Point mutations in a minibinder for an Activator of Hsp90 ATPase 1 family protein

The target, an Activator of Hsp90 ATPase 1 family protein from Mycobacteriales, or possibly one domain of it: MFEIERDRTAVELDMFMAASPETVWRALTEPDLMERWCARPVGLRAQVGSTFILEIPSDPPGEVSCEVVTADPARRFTHSYTDLRAARPMRWMVDFTLVPEGTGTRVLLVFSGFDIDDRQQAFARNAVERGWSRTLFPRLGAVVADLAG

The starting binder, 92 residues long: MRVSATSRGNDVTTRIRLDPDQRSETITVNAFAVRDGYYRLIAREILPVVEEDGERLATLRVTIRPAESHVLVIVHFSDGSVDHFRIRRKRQ

Folding the sequences together gives this model.
């Protein structure tokens, strides 16, 4: 017996990239590459328990604290995401799964932990979905394509 | 989007009903079976949206292996919007 589960609190997106999972892994985990599609990471290491800071280029600048939860090379990269500038910082989770598809990779993003009963978090969840769909995921794809190319 | 499921053993048929303002004539669905937190792509389909009893819907059929706990389905609409759901085994 099966049931349908709807999680309106998470952002779940996927995108095909014409590159190996190892190439996508580099774009997700190497600081110089991450800066090209997302933000400058400080202290990024793809190692469980490591912490790093994302410096968001805004006015005033944003700071996001991240802790690596899963680091399975070329397969899965998961880290927490806590906006230190928020009035009430909440721990969100960012989860990348790399699924082989032919000679390329289908990248699955799950960004979760939003409390949508809180209006600010509901707005943030929607902003994250729009920003990833329209900007960040395409930018990641472009970095990956350049590496493969 | 409203989704329902029927099953026979490990074969699951889902009916994906579009909101009235969603005008897609086809939808693209990507389905991932999940085992111990690892994902296996089990469907990548362009599904026609058909009218049935005054509702616009698409049908997705997947088979879930016994060791797989659920399926994540990501639905891409023609206007660029995205939605998702999971097909989960009921607990006993």

The site begins at the target's N-terminus, where the binder's last strand pairs with the backbone of Met1, Glu3 and Glu5. It continues across target strands bearing Glu12, Asp14, Glu101, Arg106 and Leu108. All structures and binding effects here are computed, and none has been checked by experiment.

Each mutant is made from the template, the best design so far, and compared with it.

Which direction does predicted affinity for the target move with V12Y?

Result: Sharply downward. Binder Val12, on the second strand, packs against target Phe2, whereas tyrosine only grazes it. Binder Ile64 also loses contact with Phe2, suggesting that the bulky ring disrupts the packing there. The template keeps valine.

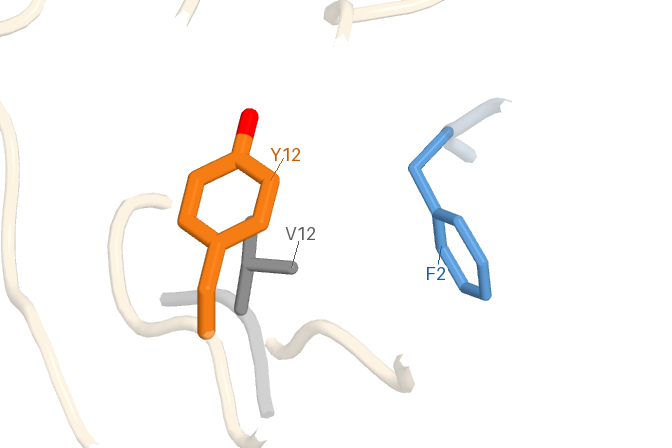
V12Y beside target Phe2, with the old side chain gray, the new one orange and target residues blue. Dashes in these pictures mark polar contacts in a single prediction; a bond that most other predictions lack is treated as absent in the text.

Is modeled binding lower or higher after I87Y?

Result: Lower. Binder Ile87, on the pairing strand, rests against target Phe2. Tyrosine reaches Ile4 as well, but binder Phe85 loses its contact with that target residue, and binder Lys90 leaves Phe2. The larger side chain may displace its neighbors, and isoleucine stays.

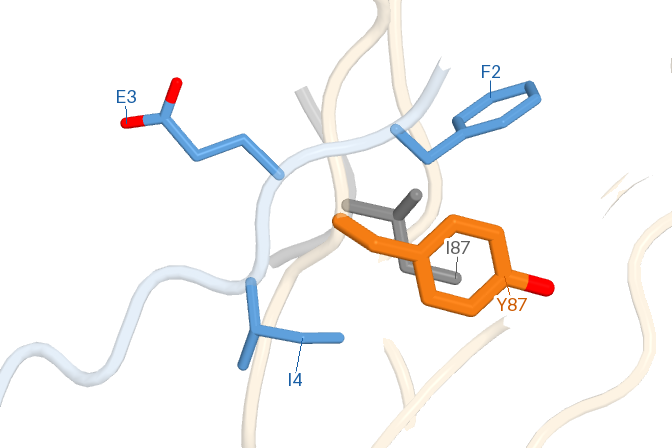
I87Y with target Phe2, Glu3 and Ile4.

Is the R44H mutant predicted to be a weaker or stronger partner for the target?

Result: Stronger, it appears. Binder Arg44, on the fourth strand, forms a salt bridge with target Glu101 but also lies near the like charge of target Arg106. Histidine, shorter and mostly neutral, hardly reaches either. Relief from repulsion may outweigh the lost bridge. This mutant becomes the template.

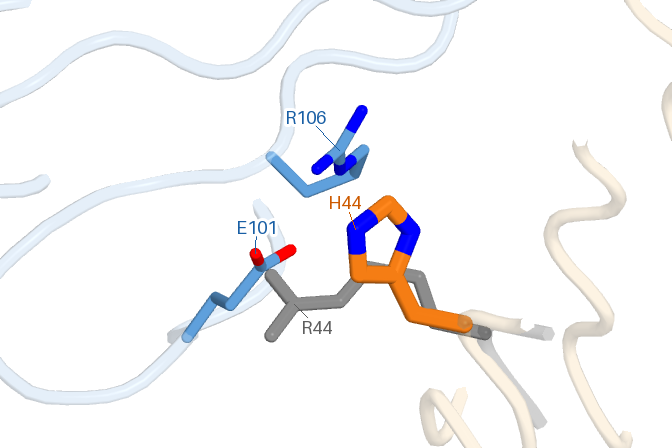
R44H with target Glu101 and Arg106.

Which way does computed affinity move with R88Q?

Result: Steeply downward. Binder Arg88 pairs through its backbone with target Glu3 and forms a salt bridge with target Glu5. Glutamine preserves the pairing and lies against Glu5, but has no charge to offer it. The bridge therefore seems important, and arginine remains.

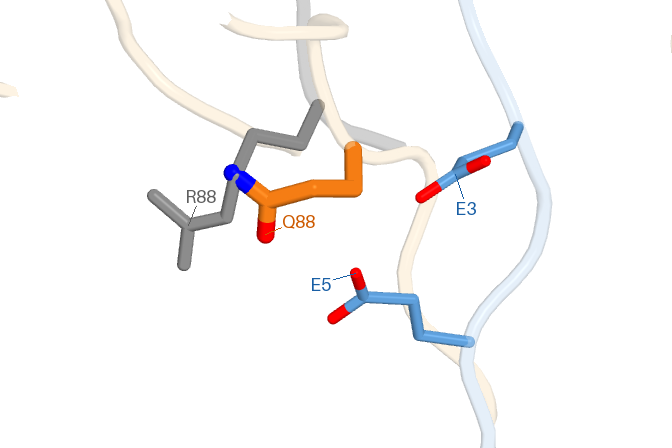
R88Q with target Glu3 and Glu5.

Is predicted binding lower or higher after I64T?

Result: Much lower. Binder Ile64 reaches from a loop to pack on target Phe2. Threonine, smaller and more polar, scarcely meets the ring, probably leaving it less well buried. The mutation is dropped.

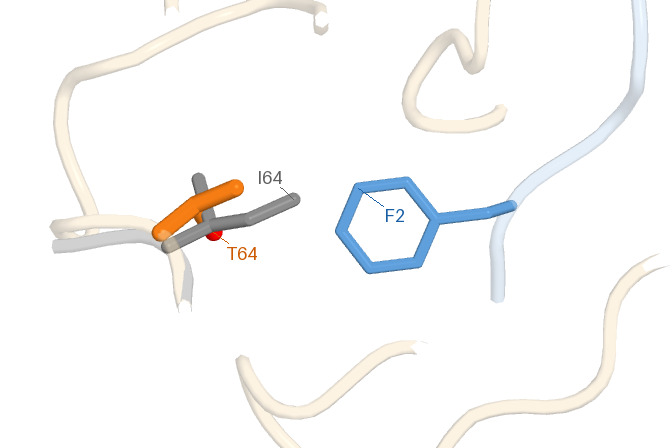
I64T beside target Phe2.

Is the Y38H mutant expected to be a weaker or stronger partner?

Result: Weaker, it seems. In the current template, binder Tyr38 on the fourth strand hydrogen bonds to target Asp72. Histidine loses that bond and just brushes target Arg75, presumably lacking the reach of the tyrosine hydroxyl. Tyrosine is retained.

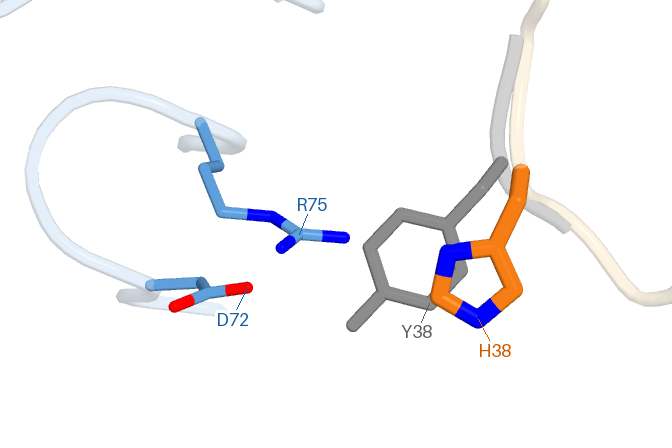
Y38H with target Asp72 and Arg75.

In which direction does R88D move the modeled affinity?

Result: Far downward. The backbone pairing with target Glu3 survives, but the salt bridge from binder Arg88 gives way to a negative charge beside target Glu5. Repulsion is plausible, although neutral glutamine also fares badly, so losing the positive charge may be explanation enough. The template is unchanged.

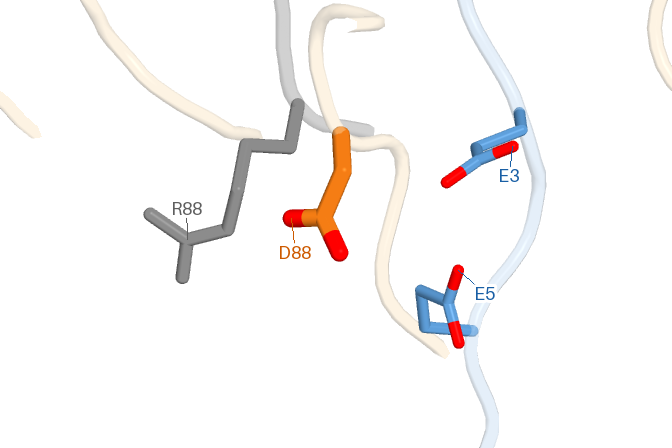
R88D with target Glu3 and Glu5.

Is computed binding lower or higher after R89V?

Result: Much lower. Binder Arg89, at the end of the pairing strand, packs on target Phe2, and so does valine. Neighboring Lys90 loses its Phe2 contact, while binder Arg86 gains a salt bridge to target Asp7. These shifts do not clearly explain so large a drop. Arg89 stays.

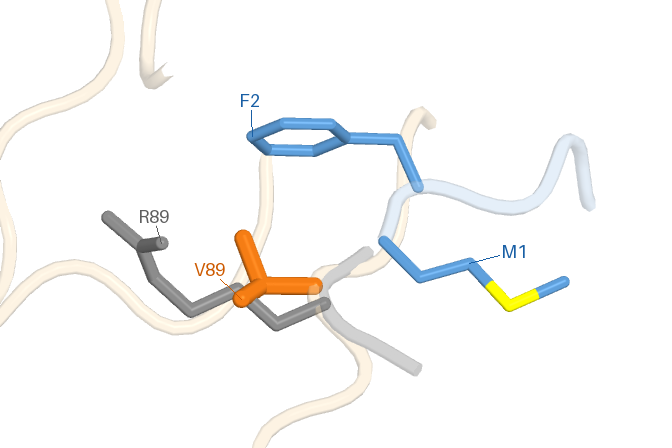
R89V with target Met1 and Phe2.

Does L41Y make a weaker or stronger partner in the prediction?

Result: Stronger, it appears. In the template, binder Leu41 on the fourth strand packs only on target Glu101. Tyrosine lies against target Val99, Glu101 and Arg106 and hydrogen bonds to both charged residues. A ring tipped with a hydroxyl seems well suited to this mixed nonpolar and charged patch. The template is now R44H/L41Y.

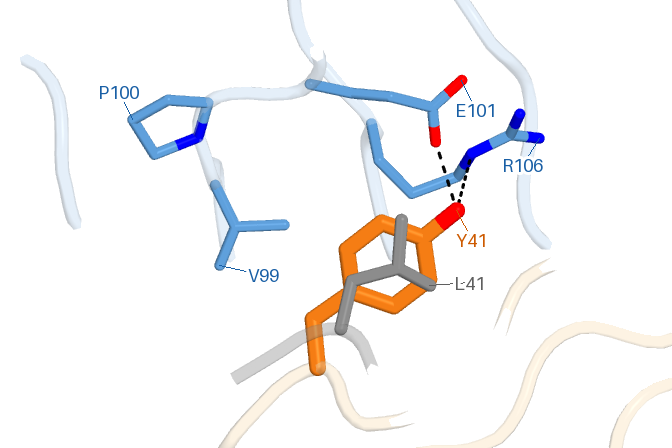
L41Y with target Val99, Pro100, Glu101 and Arg106.

Which direction does expected affinity move with K90R?

Result: Nowhere; it essentially stays put. Binder Lys90, just beyond the pairing strand, bonds through its backbone to target Met1 and packs on Met1, Phe2 and Glu3. Arginine gives up the Phe2 contact but adds a salt bridge to Glu3, perhaps an even trade. Lysine is kept.

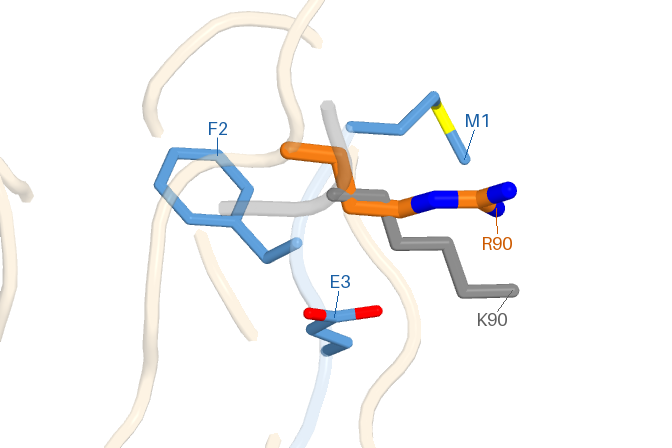
K90R with target Met1, Phe2 and Glu3.

Is modeled binding lower or higher after V12A?

Result: Far lower. Like binder Val12, alanine touches target Phe2, so the contacts alone do not account for the loss. A methyl group may fill the space too loosely, and alanine generally supports a strand less well than valine. The mutant is set aside.

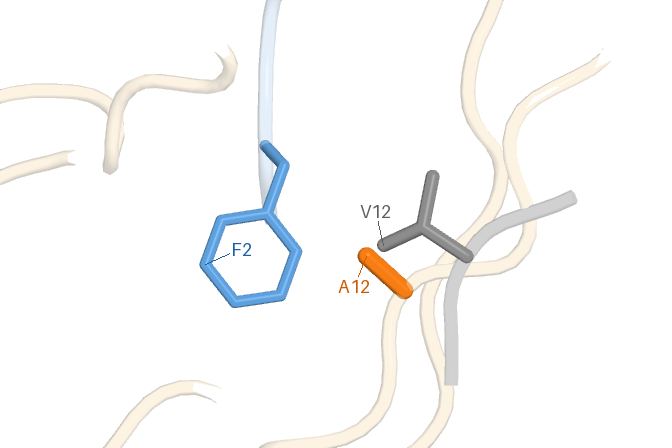
V12A beside target Phe2.

Is the V12L mutant a weaker or stronger predicted partner?

Result: Apparently neither. Leucine preserves the packing of binder Val12 on target Phe2. Taken with the tyrosine and alanine mutants, this suggests that the position suits a medium-sized aliphatic side chain. The template retains valine.

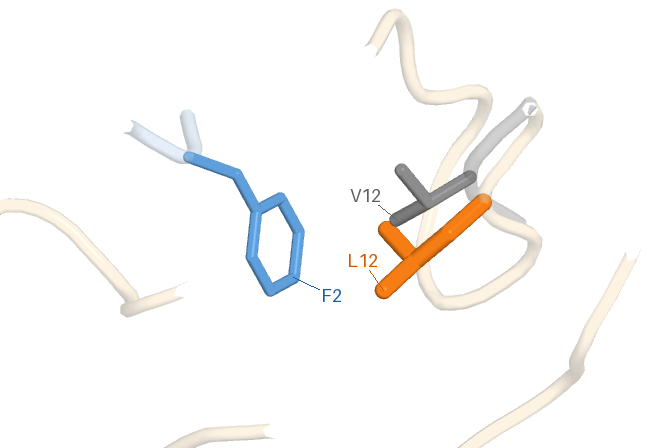
V12L beside target Phe2.

Where does computed affinity go with M1L?

Result: It stays about where it is. The binder's Met1 hydrogen bonds to target Arg6 through its backbone, and leucine does the same, which probably explains why the swap matters little. Methionine remains.

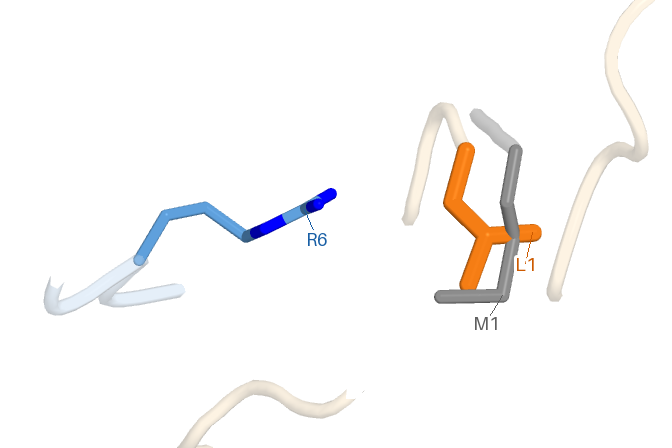
M1L in the binder, beside target Arg6.

Is predicted binding lower or higher after R86K?

Result: Higher. Binder Arg86 pairs with the backbone of target Glu5, packs on that residue and forms a salt bridge with target Glu12. Lysine keeps all of this, and also packs on and bridges to target Asp7. Its compact charged tip may fit better between the acidic side chains. The mutation joins the template.

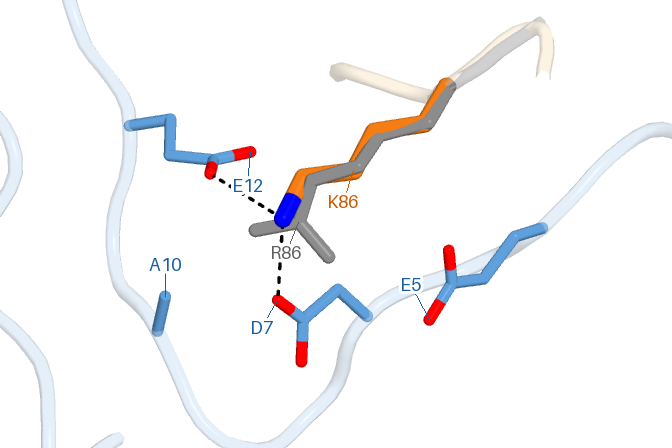
R86K with target Glu5, Asp7, Ala10 and Glu12.

Is the V3A mutant modeled as a weaker or stronger partner?

Result: Neither, it seems. Binder Val3, on the first strand, packs on target Ile4, and alanine maintains the contact. The extra bulk of valine appears to add little here, but with no gain from the swap, the template stands.

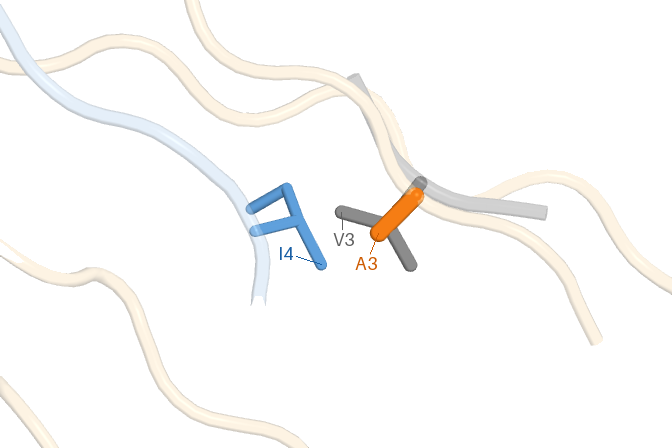
V3A beside target Ile4.

The best design overall is R44H/L41Y/R86K, with a confidently modeled interface and predicted binding far better than that of the starting binder.

Its sequence: MRVSATSRGNDVTTRIRLDPDQRSETITVNAFAVRDGYYRYIAHEILPVVEEDGERLATLRVTIRPAESHVLVIVHFSDGSVDHFKIRRKRQ

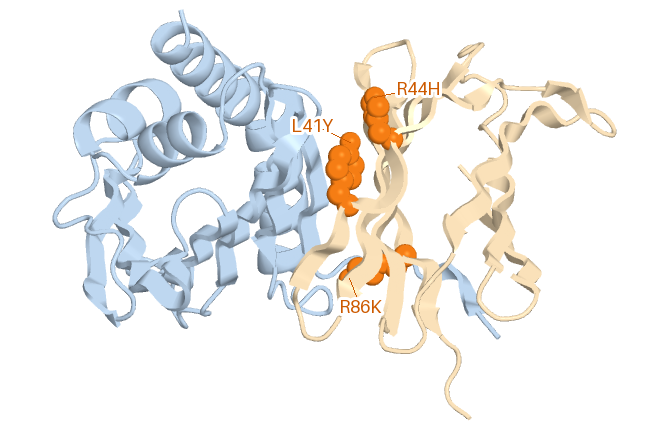
The final complex, with the target pale blue, the binder pale orange and the side chains that differ from the start as orange spheres.

What does this target want from a binder? The predictions favor a strand paired with the target's N-terminal segment and close nonpolar packing around target Phe2. That means valine or leucine at binder position 12 and isoleucine at 64 and 87, with Arg89 retained alongside. They also favor positive charges facing the target's acidic residues: binder Arg88 for Glu5, and binder Lys86 for Asp7 and Glu12.

Farther across the site, the models prefer tyrosine at binder position 41, bonding to target Glu101 and Arg106, and tyrosine over histidine at 38. Binder positions 1, 3 and 90 tolerate the conservative swaps tried. The changes to avoid, by these predictions, are tyrosine at 12 or 87, smaller side chains at 12, 64 or 89, and a neutral or acidic residue at 88. At binder position 44, histidine is favored over an arginine that sits close to target Arg106, even at the price of a salt bridge.